Notebook: single mutations in a nanobody against a dehydratase small-subunit-like domain

Glu101 is the most distinctive residue of this site. It is a negatively charged side chain on a helical surface that is otherwise largely greasy, with Leu71, Leu94, Val97, Val98 and Leu102 of the target close by. The target is the phosphomevalonate dehydratase small subunit-like domain-containing protein from Bacteria, and the binder is a nanobody. The structures and the binding outcomes below were all computed, the outcomes from predicted interface scores; nothing here has been measured.

Target sequence: MITIQGKSFIQGSANGIALATSEPLSFWGGYDWKTGEIIDRRHPLSGMIAKDKILVIPFTRGSSTTTAVLLEAIRAKTAPKAIITTSTDFFFALASVVADELYKMPIPLIAVNKNEFEKIKTDDEVEIDEKGMITVTLKT

Starting binder sequence: QVQLVESGGGLVQAGGSLRLSCAASGFTIDGGFDAWYRQAPGKEREWVAAILEAIGFIKYADSVKGRFTISRDNAKNTVYLQMNSLKPEDTAVYYCYVFTEKKYWGQGTQVTVSA

A model of the two together, with the target as the first chain:
């Protein structure tokens, strides 16, 4: 078990299994909002379902198209439970704010420094609290 | 001197129209999310119209769909709510909401629709 203090840019609590990579993801073309599947064929997480997982990626390559895809995934209930990044991301934040205002379905967004980010691996159990404290339980 | 200022509220007969304006100063609305909320006496505040122009997202609450239109004028840094076919049930304080880097709220403008 390890503990990481992140900086929440959208507050909230979540717990789930991590899907983690150091490779950024483009949500436009790389995330299927209908299913929550990562569909970028060259991405390390390709074929995995991010629905209800804690998605751990350094940042997204995108702009308003990131907002559009994440917002649709939230509305369709196929989004990750939370996203952990290495920097704050306006387009992720915009999607979560809109989802909160219109649907009462925000998702927590937390930034962590690179050294801490690298400690979270796919299949780890991750718990995020309202203050951005991240508890990681390594898989056996 | 960052603020949102609503105007255009007032008393109107049922079936009438009003146009609300929400002028932003000290920040730009461009690239942000804009919404109109309302709060009737004794009720919780509820959104009625929302726009995120950058992705072509426009949505209305079912109770106002077809009667209200949200719009923006980036040159005037202003958000609008055109309210047509007004009903007594539309009586409320109307609030402008803008999110850019943080959440901004106006002070509210009263709309009263008499039978």
């Amino acid at each position: 078990m390890i503990t990481i203090q992140g900086k929440s840019f959208i507050q909230g609590s979540a717990n789930g299994i991590a899907l983690a990579t150091s490779e950024p993801l483009s949500f436009w073309g790389g995330y299927d909002w209908k299913t929550g599947e990562i569909i970028d064929r060259r991405h390390p997480l390709s074929g995995m379902i991010a629905k209800d997982k804690i998605l751990v990626i350094p940042f997204t390559r995108g702009s308003s198209t990131t907002t559009a895809v994440l917002l649709e995934a939230i509305r369709a209930k196929t989004a990750p439970k939370a996203i952990i990044t290495t920097s704050t991301d306006f387009f992720f934040a915009l999607a979560s704010v809109v989802a909160d205002e219109l649907y009462k379905m925000p998702i927590p967004l937390i930034a962590v420094n690179k050294n801490e980010f690298e400690k979270i691996k796919t299949d780890d159990e991750v718990e995020i609290d309202e203050k951005g404290m991240i508890t990681v339980t390594l898989k056996t | 001197q960052v603020q949102l200022v609503e105007s255009g509220g007032g008393l109107v007969q049922a079936g009438g129209s009003l146009r609300l304006s929400c002028a932003a100063s000290g920040f730009t609305i461009d690239g942000g999310f804009d919404a109109w909320y309302r709060q009737a006496p004794g009720k919780e505040r509820e959104w009625v119209a929302a726009i995120l122009e950058a992705i072509g997202f426009i949505k209305y609450a079912d109770s106002v769909k077809g009667r209200f239109t949200i719009s923006r004028d980036n040159a005037k840094n202003t958000v609008y709510l055109q309210m047509n076919s007004l009903k007594p049930e539309d009586t409320a304080v109307y609030y402008c909401y803008v999110f850019t880097e943080k959440k901004y709220w106006g002070q509210g403008t009263q709309v009263t629709v008499s039978a």

Binder residues are numbered sequentially along the chain shown, not by an antibody scheme. In the starting model, three binder residues met the target's Glu101 through polar contacts: Tyr37 in the framework and Tyr97 in CDR3 by hydrogen bonds, and Lys103 in CDR3 by a salt bridge. Around them, the binder's Phe33 (CDR1), Trp47 (framework), Ala50, Leu52, Ile55, Phe57 and Lys59 (CDR2) and Phe99 (CDR3) lay against the target's helices. Each design below carried one mutation and was compared with the best design so far, which at the outset was the starting binder.

Design 1 carried Phe57Leu, in CDR2. As far as binding the target goes, Phe57Leu was predicted to be detrimental, and the starting binder remained the best design so far. Phe57 had rested against the target's Leu71, Val98 and Leu102; Leu57 kept only Leu102. The binder's Ala50 also lost its contact with Leu102. A likely reason is size: leucine is smaller than phenylalanine and seems to cover less of this greasy patch.

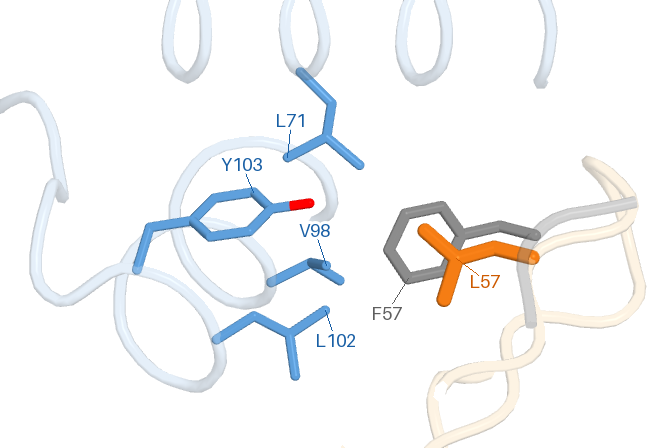
Close-up of Phe57Leu, with the old side chain in gray, the new one in orange and the target's Leu71, Val98, Leu102 and Tyr103 in blue. Each close-up shows one of several predicted models, with close polar atoms joined by dashes; the text goes by what most predictions agree on, which may be fewer bonds.

Design 2 carried Lys103Ile, in CDR3. This mutation yielded a binder that, compared to the best design so far, was predicted to grip the target far less firmly, so it was not carried forward. Lys103 had formed a salt bridge with the target's Glu101, while Ile103 made no steady contact with the target at all. Phe57 of the binder also lost Val98. Isoleucine has no charge to pair with the glutamate, which probably accounts for much of the loss.

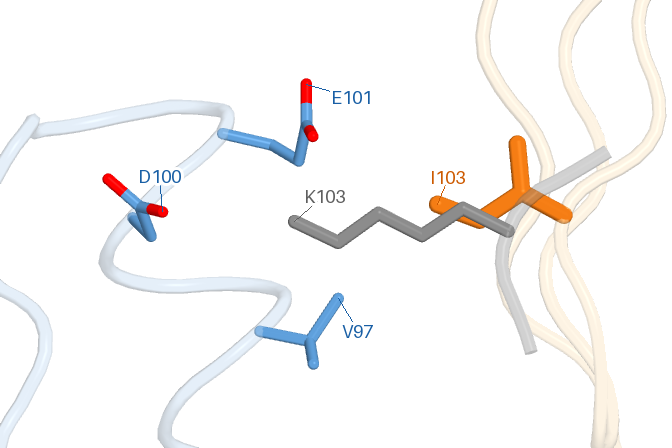
Close-up of Lys103Ile, with the target's Val97, Asp100 and Glu101.

Design 3 carried Ile55Met, in CDR2. Introducing Ile55Met was predicted to lower binding to the target by a large margin, and the best design so far was unchanged. Ile55 had sat against the target's Ser64 and Ala68. Met55 held on to Ala68 and reached Thr67, but gave up Ser64. The number of partners was the same, so contacts alone do not explain so large a drop; methionine's longer, more flexible side chain may simply suit the spot less well.

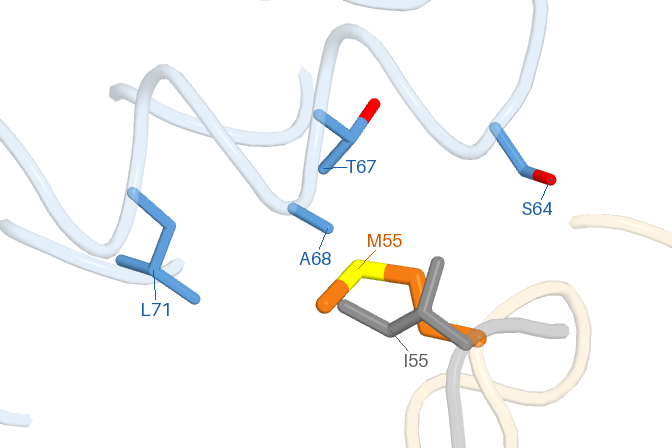
Close-up of Ile55Met, with the target's Ser64, Thr67, Ala68 and Leu71.

Design 4 carried Phe99Met, in CDR3. Introduced into the binder, Phe99Met gave a predicted affinity that was badly compromised, and the best design so far stood. Phe99 had nestled against the target's Leu94 and Val97. With Met99 the modelling did not settle on a trustworthy placement of the binder, so the new contacts cannot be read. Methionine is greasy too, but it lacks an aromatic ring, and that ring may be what mattered.

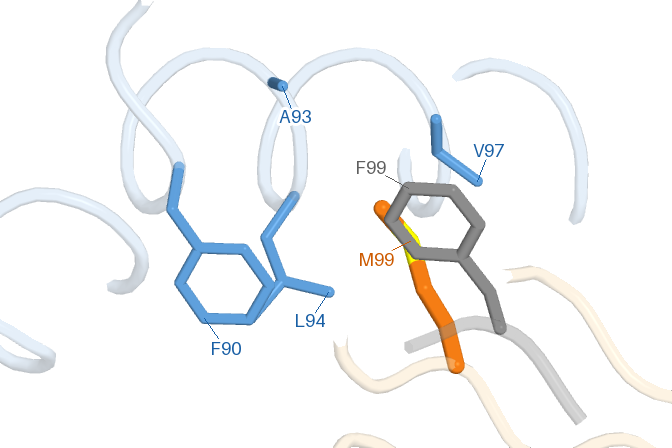
Close-up of Phe99Met, with the target's Phe90, Ala93, Leu94 and Val97.

Design 5 carried Phe99Thr, at the same CDR3 position. As far as binding the target goes, Phe99Thr was predicted to be strongly detrimental, and it was set aside. The contacts at stake were again those with the target's Leu94 and Val97, and again no reliable placement of the binder emerged. Threonine is small, partly polar and has no ring, so it probably offers little to these two greasy residues.

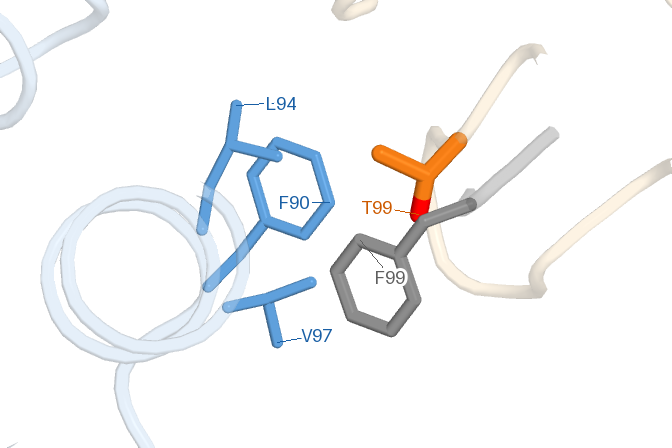
Close-up of Phe99Thr, with the target's Phe90, Leu94 and Val97.

Design 6 carried Ala54Ile, in CDR2. This mutation yielded a binder that, compared to the best design so far, was predicted to grip the target more firmly, and it became the new best design. Ala54 had only grazed the target's Ser64, whereas Ile54 made a proper contact with it. The larger aliphatic side chain presumably filled space that alanine had left open. Every design from here on carried Ile54 unless that position was itself mutated.

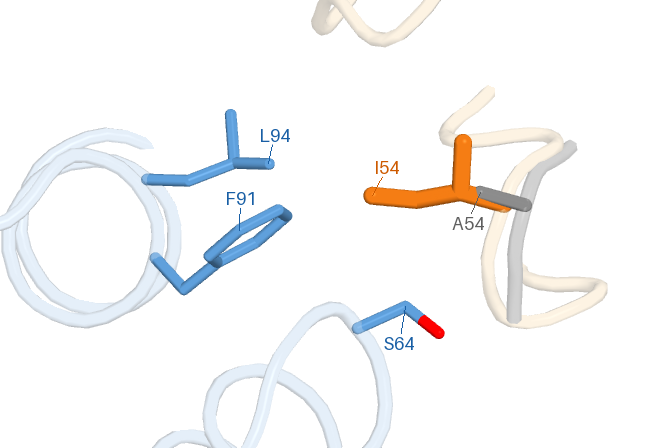
Close-up of Ala54Ile, with the target's Ser64, Phe91 and Leu94.

Design 7 carried Phe33Arg, in CDR1. Introducing Phe33Arg was predicted to lower binding to the target severely, and the best design so far, with Ile54, was kept. Phe33 had lain against the target's Val98, Glu101 and Leu102. No dependable model of the arginine variant was obtained, so its contacts remain unknown. Arginine's charge could in principle have attracted Glu101, but it would also have had to sit beside Val98 and Leu102, which is a likely cost.

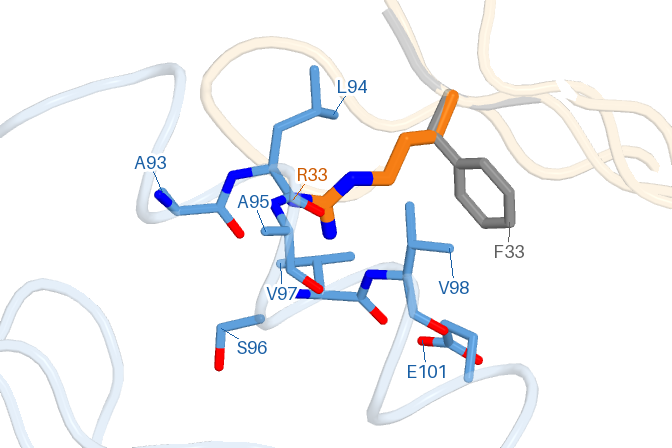
Close-up of Phe33Arg, the variant laid onto the earlier design's pose, with the target's Ala93, Leu94, Ala95, Ser96, Val97, Val98 and Glu101.

Design 8 carried Phe99Pro, in CDR3. Introduced into the binder, Phe99Pro gave a predicted affinity that was heavily compromised, and it was not carried forward. In the best design so far, Phe99 touched the target's Ala93 as well as Leu94 and Val97. The proline variant had no placement that could be trusted. Proline is compact and has no aromatic ring, so it probably could not replace what phenylalanine gave here.

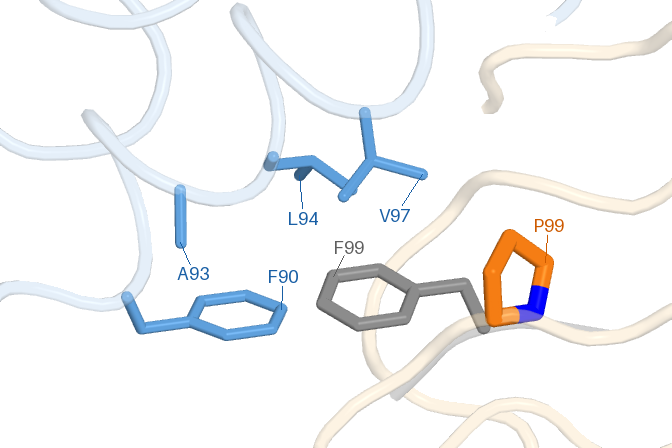
Close-up of Phe99Pro, the variant laid onto the earlier design's pose, with the target's Phe90, Ala93, Leu94 and Val97.

Design 9 carried Thr100Val, in CDR3. As far as binding the target goes, Thr100Val was predicted to be neutral, and the best design so far stayed in place. Thr100 only brushed the target's Phe90, and Val100 did the same. The two side chains are close in size, and with so light a contact the swap of a hydroxyl for a methyl group apparently had little to act on.

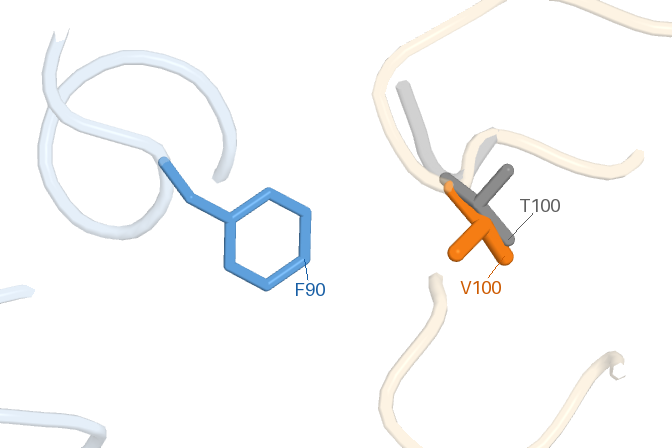
Close-up of Thr100Val, with the target's Phe90.

Design 10 carried Gly32Lys, in CDR1. This mutation yielded a binder that, compared to the best design so far, was predicted to grip the target less firmly, and it was dropped. Gly32 had made no steady contact, while Lys32 lay against the target's Phe90. Other gains appeared too: Trp47 hydrogen-bonded to the backbone of Leu102, Leu52 reached Val98 and Ile54 reached Phe90. Against these, Ile54 lost Ser64, and Phe57 lost both Val98 and Leu102. The bulky, charged lysine may have disturbed neighbors that were already well placed.

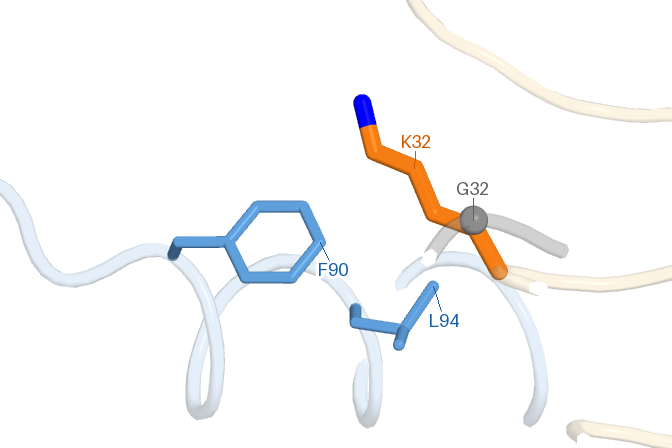
Close-up of Gly32Lys, with the target's Phe90 and Leu94.

Design 11 carried Ile54Val, in CDR2. Introducing Ile54Val was predicted to leave binding to the target intact, and the best design so far kept its isoleucine. Both Ile54 and Val54 rested against the target's Ser64. Valine is one carbon shorter but still branched and aliphatic, which seems to be enough at this position.

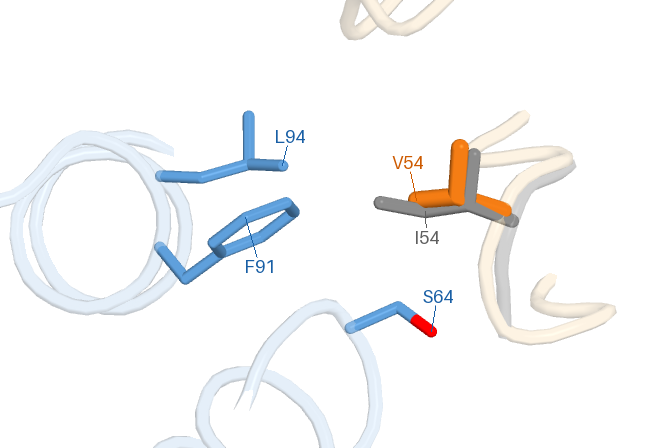
Close-up of Ile54Val, with the target's Ser64, Phe91 and Leu94.

Design 12 carried Leu52Met, in CDR2. Introduced into the binder, Leu52Met gave a predicted affinity that was compromised, and the mutation was not kept. Leu52 had touched only Leu94 of the target, while Met52 touched Thr67, Leu94 and Val98. Elsewhere, however, Phe57 lost Val98 and Lys103 lost its salt bridge with Glu101. The longer methionine may have gained its contacts at the expense of these neighbors.

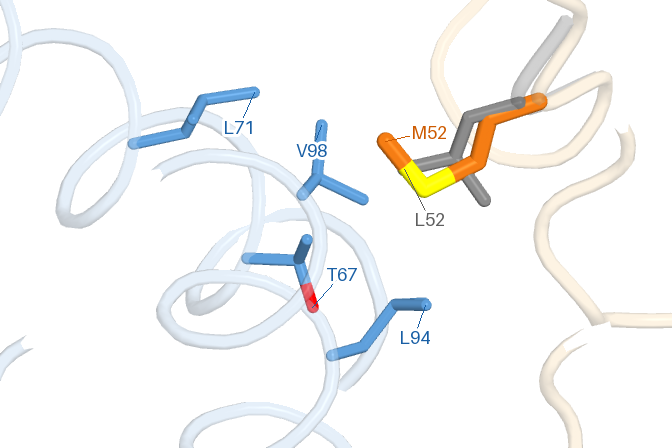
Close-up of Leu52Met, with the target's Thr67, Leu71, Leu94 and Val98.

Design 13 carried Phe57Ser, in CDR2. As far as binding the target goes, Phe57Ser was predicted to be strongly detrimental, and the best design so far was retained. Phe57 had covered the target's Leu71, Val98 and Leu102; Ser57 held none of them steadily. Leu52 picked up Val98, which evidently did not make up the difference. Serine is small and polar, a poor match for three greasy partners.

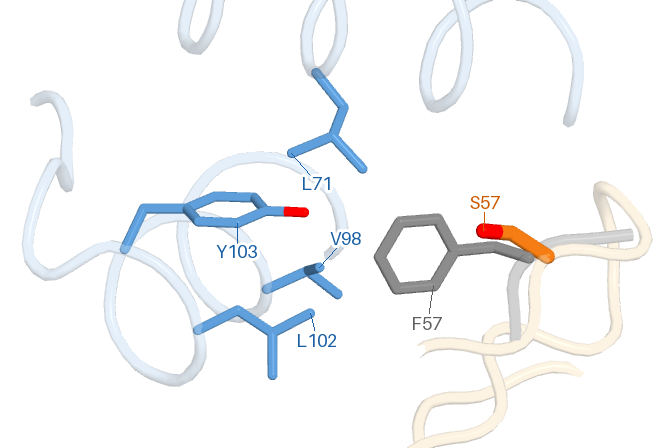
Close-up of Phe57Ser, with the target's Leu71, Val98, Leu102 and Tyr103.

Design 14 carried Phe33Leu, in CDR1. This mutation yielded a binder that, compared to the best design so far, was predicted to grip the target far less firmly, so Phe33 stayed. Phe33 had touched the target's Val98, Glu101 and Leu102, and Leu33 kept only Val98. Leucine is greasy but smaller and not aromatic, and it probably could not span the same surface.

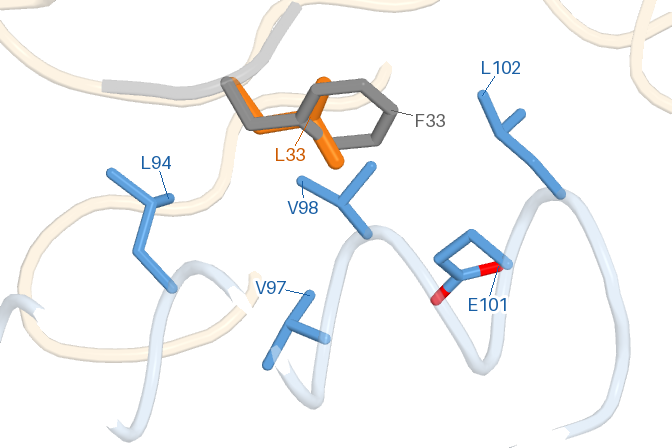
Close-up of Phe33Leu, with the target's Leu94, Val97, Val98, Glu101 and Leu102.

Design 15 carried Phe33Tyr, in CDR1. Introducing Phe33Tyr was predicted to lower binding to the target by a wide margin, and the best design so far was unchanged. Tyrosine keeps the aromatic ring and adds a hydroxyl group. No reliable placement was found, so it cannot be said which of the contacts with Val98, Glu101 and Leu102 survived. The added polar group may be poorly accommodated here.

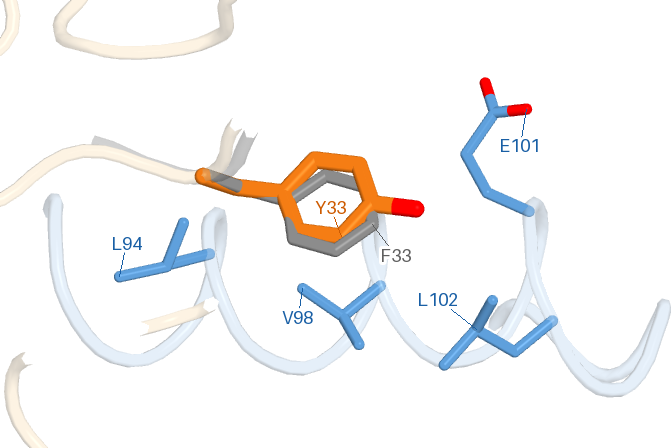
Close-up of Phe33Tyr, with the target's Leu94, Val98, Glu101 and Leu102.

Design 16 carried Phe99Tyr, in CDR3. Introduced into the binder, Phe99Tyr gave a predicted affinity that was improved, and it became the new best design, now with Ile54 and Tyr99 together. Tyr99 kept the target's Leu94 and Val97 but no longer touched Ala93. Retaining the aromatic ring fits with the contacts that were kept; the contacts do not show why tyrosine should surpass phenylalanine.

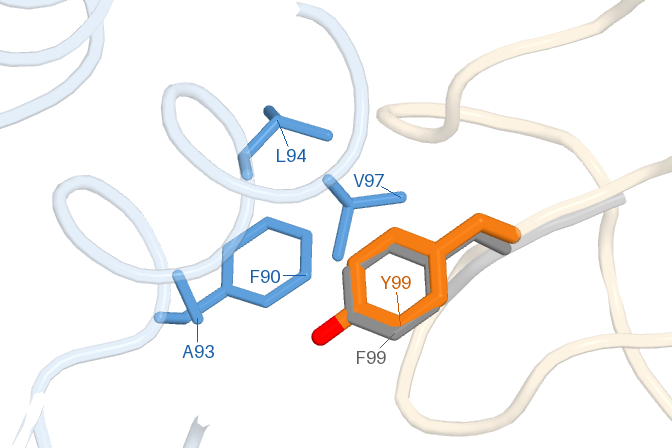
Close-up of Phe99Tyr, with the target's Phe90, Ala93, Leu94 and Val97.

Design 17 carried Ile55Leu, in CDR2. As far as binding the target goes, Ile55Leu was predicted to be detrimental, and the design with Ile54 and Tyr99 remained the best. Leu55 kept the target's Ser64 and Ala68 and added Thr67, yet Phe57 lost Leu71. Leucine is the same size as isoleucine but branches differently, and that change of shape may have unsettled its neighbor.

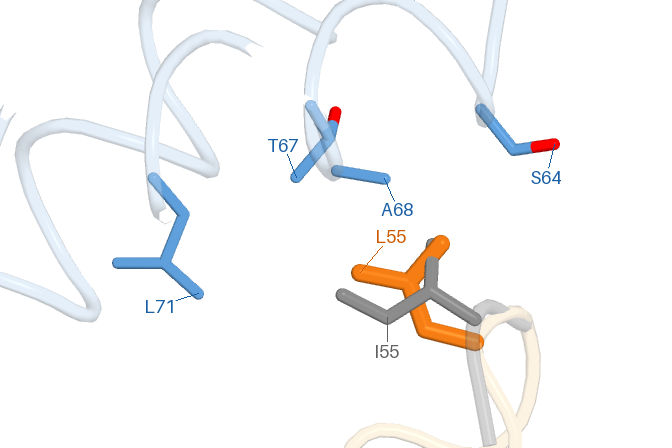
Close-up of Ile55Leu, with the target's Ser64, Thr67, Ala68 and Leu71.

The overall best was therefore the starting binder with Ala54Ile + Phe99Tyr, predicted to bind better than the start and modelled with a confident interface.

Final binder sequence: QVQLVESGGGLVQAGGSLRLSCAASGFTIDGGFDAWYRQAPGKEREWVAAILEIIGFIKYADSVKGRFTISRDNAKNTVYLQMNSLKPEDTAVYYCYVYTEKKYWGQGTQVTVSA

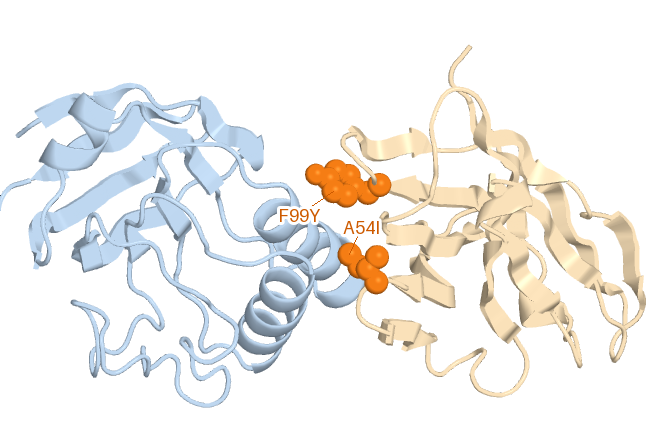
The whole final complex, with the target in pale blue, the binder in pale orange and the side chains that differ from the start shown as orange spheres.

What this target wants from a binder, as far as the predictions go, is a mostly greasy surface of well-fitted side chains with a few polar groups around Glu101. At position 33 they favored phenylalanine; leucine, tyrosine and arginine all fared far worse. Position 99 favored an aromatic ring, tyrosine over phenylalanine, and methionine, threonine and proline were all costly. Position 57 favored phenylalanine, with leucine a lesser loss than serine.

The aliphatic positions were particular about shape. Position 55 favored isoleucine over leucine and, more strongly, over methionine, and position 52 favored leucine over methionine. Position 54 favored isoleucine over alanine, with valine about as good. Extra contacts were no guarantee: methionine at 52, leucine at 55 and lysine at 32 each gained some and were still predicted to bind less well. At 32, glycine was favored over lysine, the only alternative tried, while at 100 threonine and valine were interchangeable.

Near Glu101, the predictions favored lysine over isoleucine at 103. The salt bridge is a plausible reason but not a settled one, since in the final model Lys103 was seen against Val97 instead. Tyr37 and Tyr97 still hydrogen-bonded to Glu101 there, and Trp47 and Ala50 still met Leu102, but none of these four was mutated, so their importance is inferred from contacts alone. The changes to avoid, on this evidence, are small or polar replacements for the phenylalanine at 57, loss of the ring at 99, and any of the tested replacements for Phe33.